The target is a DUF3572 domain-containing protein from Bauldia. Its site is largely helical, mixing hydrophobic patches with acidic side chains, and extends into a loop at the C-terminus.

Target sequence: MHRRDSSKPAKILDREAAEAVAVAALSFLVSRPEDLSRFFALTGLAIDMIRQTATEPGFLGGVLDFYLGDDRLLTDFAADAGMPPENVAVARHMLDPHGWQA

The binder is a nanobody (VHH) of 121 residues.

Starting sequence: QVQLQESGGGLVQPGGSLRLSCAASGFTIYDNAMYWVRQAPEKGLEWVSTILPRSDTAYYKESVKGRFTVSRDNAKNTLYLQMNSLKPEDAAQYYCATVEWSGGFRRRPYRGQGTQVTVSS

This is the structural model for those sequences.
């Protein structure tokens, strides 16, 4: 099919889509032992605490903040997920707007 | 203590340019993700751009791509936002921001007082 741009979807990340990005980022992170170890060292979490904290309002935003602090990890995730890296920044804002409304 | 101070806002005509500055103290801009966000009257905060730590890699809201450029001067510990081809919809209070990790998932958000950009009609 050689159709060009005639019906490009208007993609505005909503909260549900932002949560999906963060869940995908978490899944990718757990497949990366060295990066996951850095995440645990930074956050003080252990693997058994992730299940308890995964439903916390700030958890998914924190996962995305971890990615936004690591250019290589972010680039690797975006490539693996087939998405533009900027979607991570947009998703982070959608999940934790309170971080900027202080 | 982390502090951020924005400056460089003002009144500009449509199509004009401004450069915003964000002087930082208490941390090193180069080592932290930095953000530009903005708020227009009666609207929520809107993400504008992010620049990643230890790199020149930056990302922009779609509506400002090609018009806005974020950069750092590490010697002055200062973040910049070059805004070209300004439109009335760009009028807002602009803030630079960062997040500091404080243990667990606790992240302390910081932003400055903001600087006003007004685009005349």
């Amino acid at each position: 099919m050689h159709r060009r741009d005639s019906s490009k979807p208007a993609k505005i990340l909503d909260r549900e889509a932002a949560e999906a990005v963060a869940v995908a980022a978490l899944s990718f992170l757990v497949s990366r032992p060295e990066d996951l170890s850095r995440f645990f060292a930074l956050t003080g979490l252990a693997i058994d605490m992730i299940r308890q904290t995964a439903t916390e309002p700030g958890f998914l935003g924190g996962v995305l903040d971890f990615y936004l602090g690591d250019d290589r990890l972010l680039t690797d995730f975006a490539a693996d997920a087939g998405m533009p890296p900027e979607n991570v920044a947009v998703a982070r804002h959608m999940l934790d707007p309170h971080g900027w409304q202080a | 203590q982390v502090q951020l101070q924005e400056s460089g806002g003002g009144l500009v005509q449509p199509g004009g340019s401004l450069r915003l500055s964000c002087a930082a103290s208490g941390f090193t801009i180069y080592d932290n993700a930095m953000y530009w966000v903005r708020q227009a009257p009666e609207k929520g905060l809107e993400w504008v751009s992010t620049i990643l730590p230890r790199s020149d890699t930056a990302y922009y809201k779609e509506s400002v791509k090609g018009r806005f450029t974020v950069s750092r001067d590490n010697a002055k510990n200062t973040l910049y936002l070059q805004m070209n081809s300004l439109k009335p919809e760009d009028a807002a209070q602009y803030y630079c921001a960062t997040v500091e990790w404080s243990g667990g998932f606790r992240r302390r958000p910081y932003r400055g007082q903001g600087t006003q950009v007004t685009v005349s009609s």

All structures and outcomes here were predicted computationally, and none was tested by experiment. Residues are numbered sequentially along each chain, without an antibody numbering scheme.

In the starting model, the binder's CDR3 placed Trp101 among the target's Leu42, Thr43 and Phe66, while CDR2 lay against target residues Leu68, Asp71 and Leu74. The framework took part too, with Trp47 resting on the target's Ala89, Val90 and His93. Each mutant was made from, and compared with, the best design so far, called the baseline.

## Mutant 1: Y59N+R107Y

Y59N+R107Y reduced predicted binding. In the starting design, CDR2 Tyr59 covered the target's Leu74, Pro85 and Glu86, and CDR3 Arg107 formed salt bridges with the target's Asp65 and Asp96. The mutant could not be placed reliably. Losing the ring, the charge or both may have been responsible.

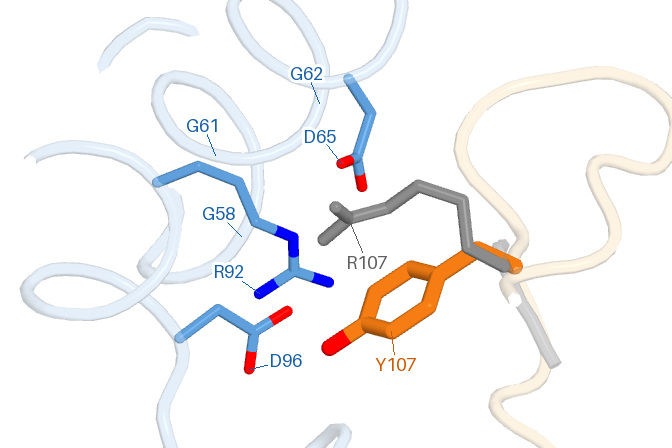
R107Y overlaid on the baseline pose, with the old side chain gray, the new one orange, and target residues including Asp65 and Asp96 blue. Here and below, any dashes link polar atoms that lie close in one sampled model; the text counts only contacts that most of the models share.

## Mutant 2: T57R+G103R+R106F

With T57R+G103R+R106F the modelled interface improved greatly, and this mutant became the baseline. In CDR2, Thr57 had hydrogen-bonded to the target's Asp71; Arg57 made a salt bridge there and a hydrogen bond to target Thr75. In CDR3, Gly103 had only grazed target Thr43, whereas Arg103 lay along the target's Thr43 and Gly44 and hydrogen-bonded to its Ala41 backbone.

The binder's Arg106 had lacked a stable partner, but Phe106 settled among target residues Phe39, Thr43, Leu45, Phe59 and Gly62, a mostly nonpolar patch suited to an aromatic ring. The binder's Gly104 and Phe105 gave up contacts in that area. Each mutation plausibly helped, but their shares cannot be separated here.

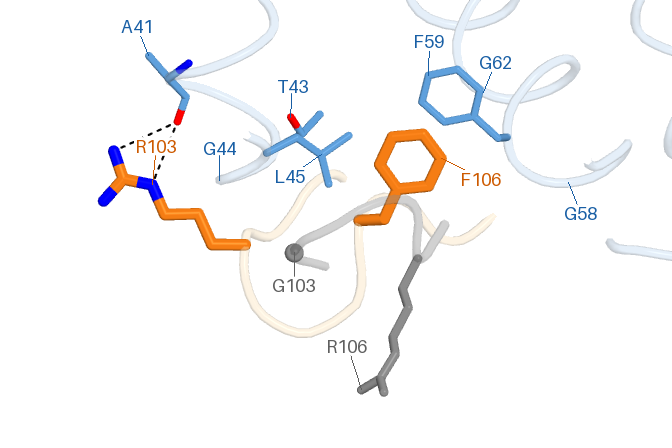
R106F and G103R with target residues Ala41, Thr43, Leu45 and Phe59.

## Mutant 3: Y59H

Y59H was expected to reduce affinity sharply. The binder's His59 still touched the target's Leu74 and Pro85 but no longer its Glu86, which binder Trp47 now contacted. The binder's Leu52 also lost target Leu74. A smaller, more polar ring probably covered this surface less well than tyrosine.

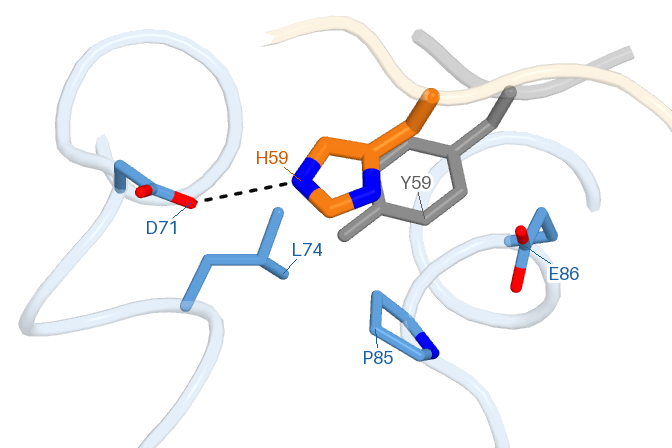
Y59H beside the target's Leu74, Pro85 and Glu86.

## Mutant 4: I29L+F106G+P109K

The modelled interface deteriorated severely with I29L+F106G+P109K, and no dependable pose emerged. In the baseline, CDR1 Ile29 had no lasting contact, while CDR3 Pro109 rested on the target's Gly99 and Trp100. Removing the binder's Phe106 ring from its hydrophobic patch is a likely cause, although the other mutations may have contributed.

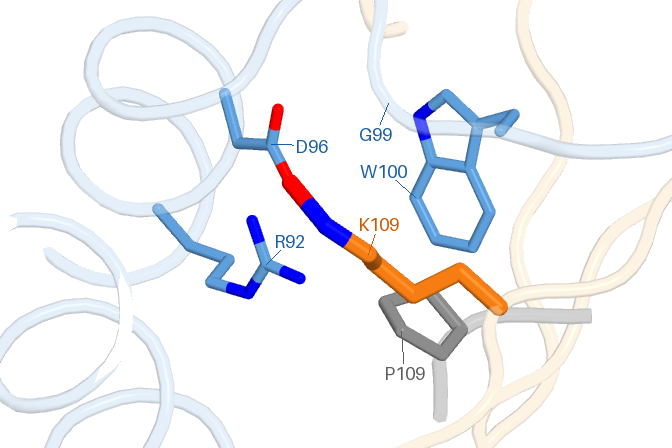
P109K with target residues Arg92, Asp96, Gly99 and Trp100.

## Mutant 5: R57D+T98I

R57D+T98I greatly reduced predicted binding, leaving the nanobody's position uncertain. The binder's Arg57 had paired with target Asp71, so an aspartate there would presumably turn attraction into repulsion. CDR3 Thr98 had only brushed the target's Trp100, and the effect of replacing it was not isolated.

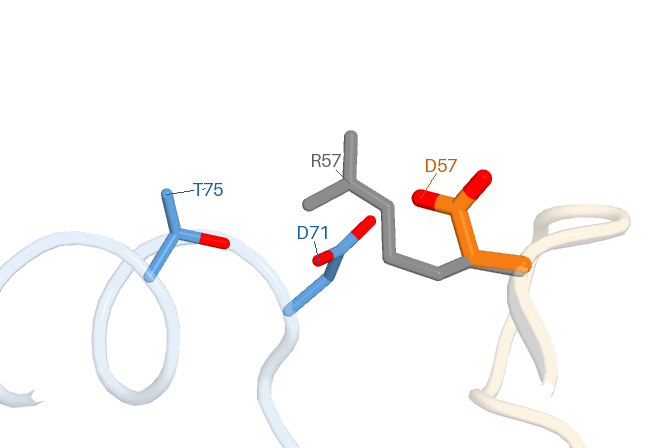
R57D superimposed on the baseline pose, near the target's Asp71 and Thr75.

## Mutant 6: S55H+R103S+P109S

For S55H+R103S+P109S, predicted binding fell steeply. CDR2 Ser55 had been at the edge of target Asp71, binder Arg103 had bonded to the target's Ala41 backbone, and binder Pro109 had lain against the C-terminal loop. The serines offered less packing surface and histidine added bulk, but without a reliable model of the complex the cause remained unresolved.

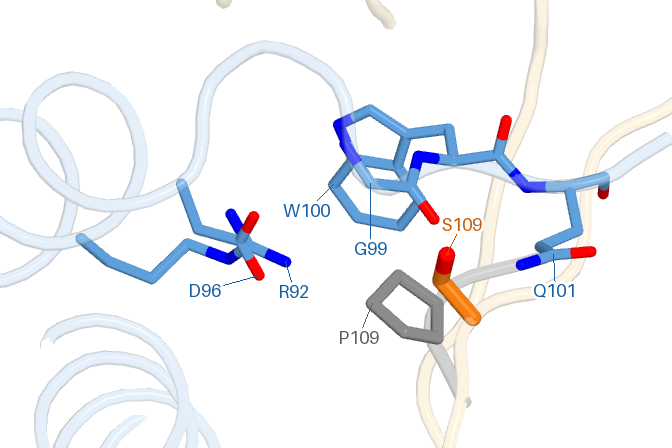
P109S laid onto the baseline pose, with the target's Gly99, Trp100 and Gln101.

## Mutant 7: F106L

F106L reduced predicted binding. The binder's Leu106 kept most of the phenylalanine's partners but did not reach the target's Leu45. Nearby, binder Arg103 stopped packing against target Thr43 and Gly44, and binder Arg107 lost its hydrogen bond to the target's Gly58 backbone. Hydrophobicity alone seemed insufficient: the larger, flat ring may both fill the patch and position the rest of CDR3.

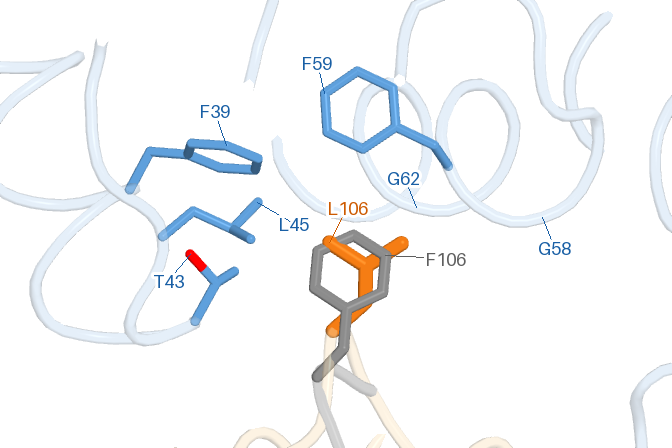
F106L among target residues Phe39, Thr43, Leu45 and Phe59.

## Mutant 8: Y59N

With Y59N alone, the modelled interface deteriorated greatly, and the nanobody had no well-defined placement. Asparagine is short and polar, and probably could not replace tyrosine's broad contact with the target's Leu74, Pro85 and Glu86. Together with the histidine result, this suggested a preference for a large aromatic side chain.

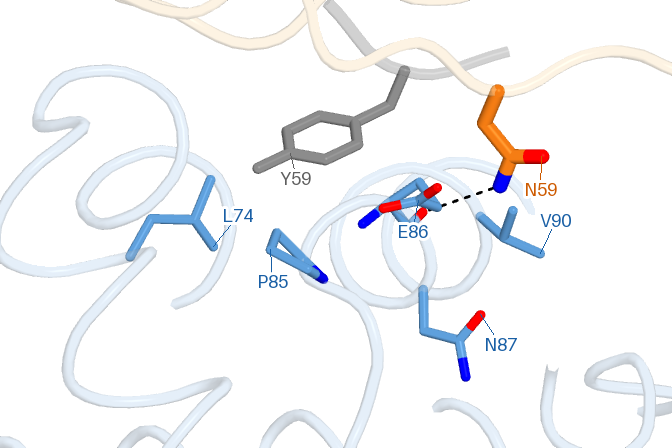
Y59N near the target's Leu74, Pro85, Glu86 and Val90.

## Mutant 9: A33V+P109K

A33V+P109K improved predicted binding, and both mutations were carried forward. In CDR1, Val33 packed against the target's Leu68, which alanine had scarcely reached. In CDR3, Lys109 retained proline's contacts with target Gly99, Trp100 and Gln101, and added a salt bridge to the target's Asp96 and a hydrogen bond to its His98 backbone.

These gains apparently outweighed the lysine's proximity to the target's positive Arg92 and the loss of the binder's Arg103 contacts. P109K had also appeared in mutant 4, a reminder that a combination's result does not judge each of its members.

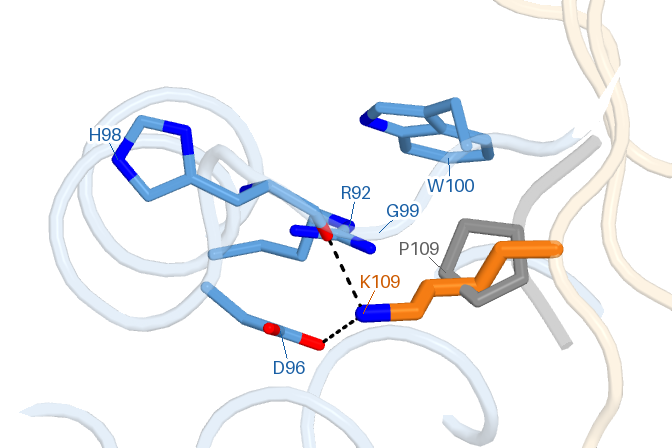
P109K with target residues Arg92, Asp96, His98 and Trp100.

## Mutant 10: F106Q

F106Q was expected to reduce affinity greatly. The contacts did not explain this: in this baseline's model the binder's Phe106 had no persistent partner, and neither did Gln106 in the mutant. Earlier models had put the ring by the target's Phe39, Leu45 and Phe59, where a polar amide would plausibly fit poorly.

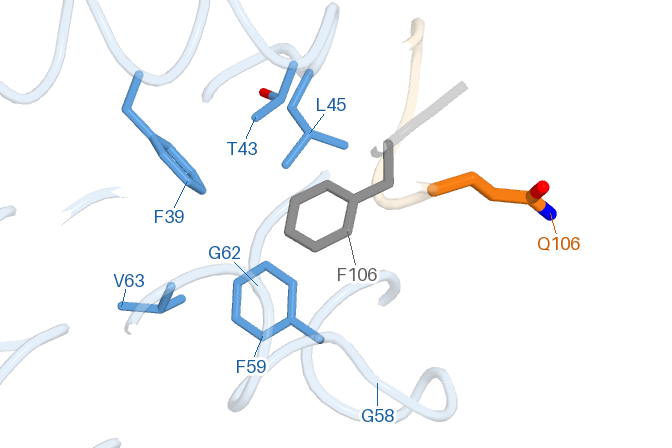
F106Q with the target's Phe39, Leu45, Phe59 and Val63.

## Mutant 11: V33L+Y35N

Predicted binding was much reduced by V33L+Y35N, and no trustworthy pose was found. In CDR1, Tyr35 had hydrogen-bonded to the target's Asp65 and packed against its Leu68, His93 and Trp100. Asparagine may have been too short to span these residues, or the binder's larger Leu33 may have crowded target Leu68, where valine had fitted.

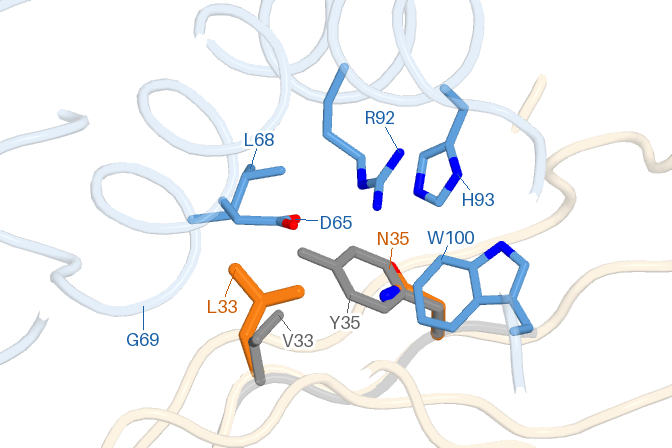
Y35N and V33L overlaid on the baseline pose, with target residues Asp65, Leu68, His93 and Trp100.

## Mutant 12: Y35P+F105H

Y35P+F105H caused a large deterioration of the modelled interface, with no settled binding geometry. Proline removed the ring and hydroxyl of binder Tyr35 and could also have distorted the backbone. Because CDR3 Phe105 had made only glancing contact with target Thr43, position 35 was the likelier cause, though it was never mutated alone.

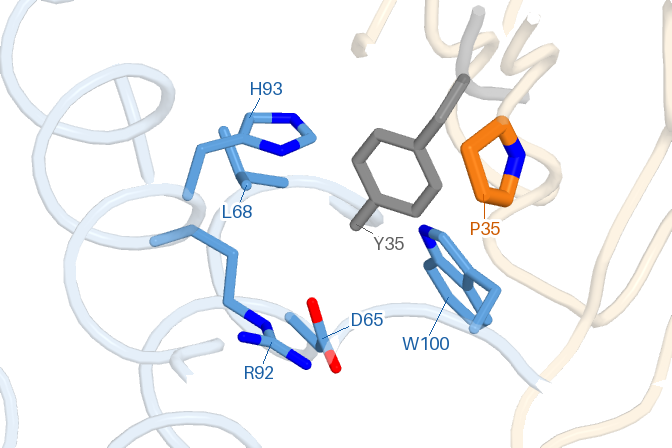
Y35P near the target's Asp65, Leu68, His93 and Trp100.

## Mutant 13: V99I

V99I was expected to enhance affinity, and it joined the baseline. CDR3 Val99 had rested on the target's Trp100; isoleucine, one carbon larger, kept that contact and also reached target Asp65. Elsewhere, binder Arg103 regained the target's Ala41 and Gly44, while binder Leu52 and Arg107 lost packing against target Leu74 and Asp65, respectively. Isoleucine probably filled spare room while preserving valine's branched, nonpolar character.

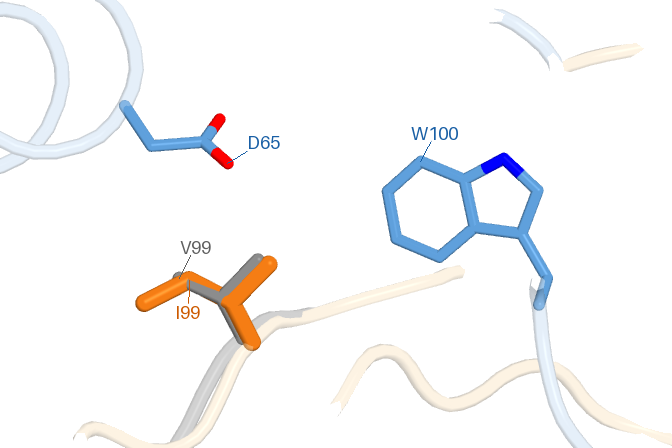
V99I with the target's Asp65 and Trp100.

## Mutant 14: R103P

R103P left predicted binding essentially unchanged, and the baseline kept arginine. The binder's Pro103 touched target Leu42, replacing arginine's contacts with target Ala41, Thr43 and Gly44. Either the new packing compensated or those contacts mattered little, which would also fit mutant 9.

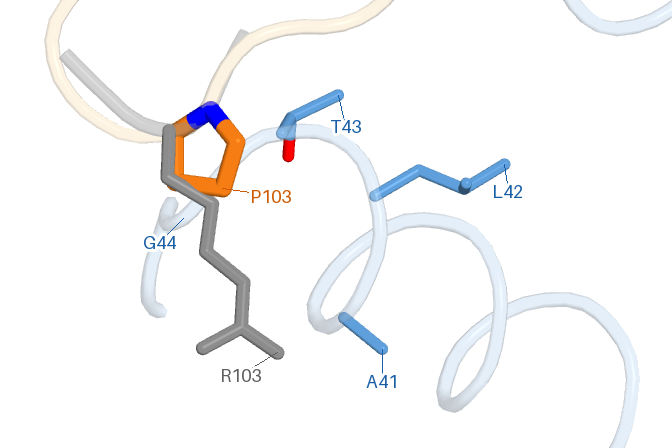
R103P beside target residues Ala41, Leu42, Thr43 and Gly44.

## Mutant 15: I99H+K109N

With I99H+K109N, predicted binding dropped greatly, and the complex could not be modelled with confidence. Histidine put a polar ring where binder Ile99 had met target Trp100, and asparagine removed the charge with which binder Lys109 had engaged target Asp96. Either could have loosened the hold on the C-terminal loop.

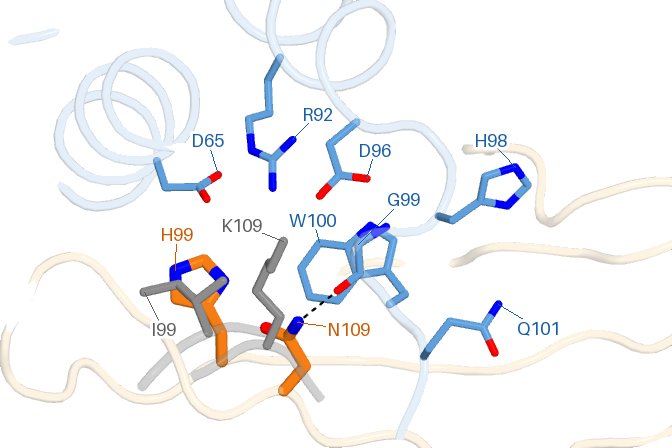
K109N and I99H with the target's Asp65, Asp96, His98 and Trp100.

## Mutant 16: R103T+R107L

R103T+R107L strongly reduced expected affinity and yielded no reliable pose. The binder's Arg107 had bridged the target's Asp65 and Asp96 and hydrogen-bonded to its Gly58 backbone, none of which a leucine side chain can do. Since binder position 103 had tolerated proline, R107L was the more probable cause.

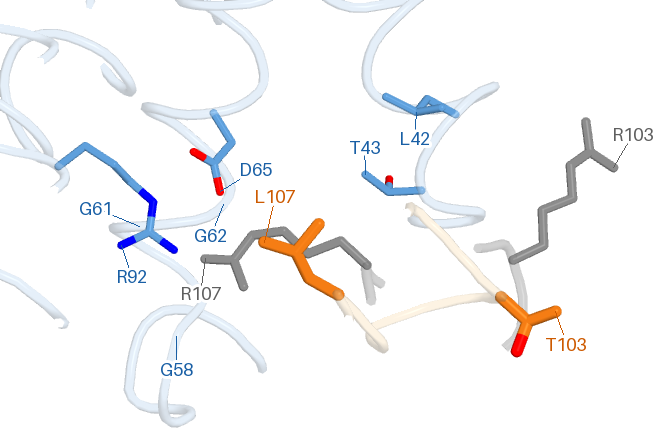
R107L and R103T with target residues Leu42, Thr43, Gly58 and Asp65.

## Mutant 17: R107K

The modelled interface deteriorated sharply with R107K, and the nanobody's placement became uncertain. Lysine preserved the positive charge, so charge alone appeared insufficient. Arginine's longer reach and flat guanidinium group, which donates hydrogen bonds in several directions, probably let it engage the target's Gly58, Asp65 and Asp96 together.

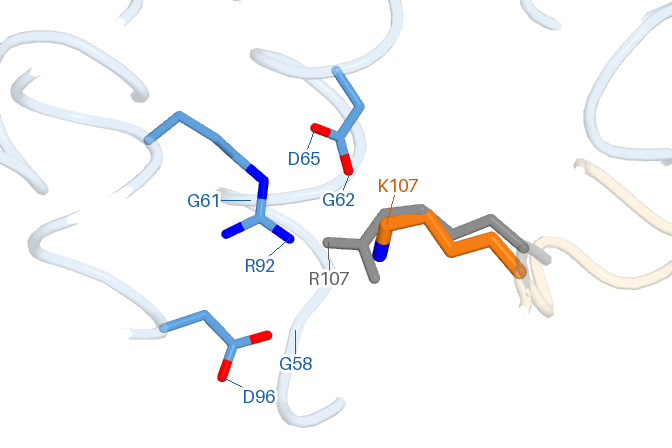
R107K near the target's Gly58, Asp65, Arg92 and Asp96.

## The design and its site

The best design overall was mutant 13, carrying A33V+T57R+V99I+G103R+R106F+P109K. Its predicted binding was far better than that of the starting nanobody, and its interface was modelled with confidence.

Final sequence: QVQLQESGGGLVQPGGSLRLSCAASGFTIYDNVMYWVRQAPEKGLEWVSTILPRSDRAYYKESVKGRFTVSRDNAKNTLYLQMNSLKPEDAAQYYCATIEWSRGFFRRKYRGQGTQVTVSS

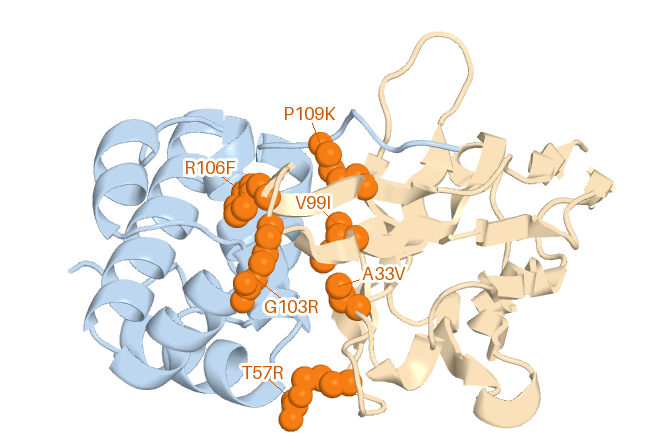
The whole final complex, with the target pale blue, the binder pale orange, and side chains that differ from the start as orange spheres.

Against this target, the predictions favor large aromatic side chains on the hydrophobic patches and positive ones facing the aspartates. The clearest evidence came from single mutations. These favored binder Tyr59 over the target's Leu74 and Pro85, binder Phe106 by its Phe39, Leu45 and Phe59, binder Arg107 between its Asp65 and Asp96, and binder Ile99 against its Trp100.

Combined mutations gave less direct support to the binder's Arg57 opposite target Asp71, Lys109 opposite target Asp96, and Val33 and Tyr35 around target Leu68. Binder position 103 accepted arginine or proline. The binder's Trp47 and Trp101 sat in the interface of both the starting and final designs but were never varied.

The predictions argue against smaller or more polar residues at binder positions 59 and 106, against replacing Arg107 even with lysine, and, less certainly, against removing Tyr35 or placing an acid opposite the target's Asp71. They favor side chains that match the site in shape and reach as well as in charge or hydrophobicity.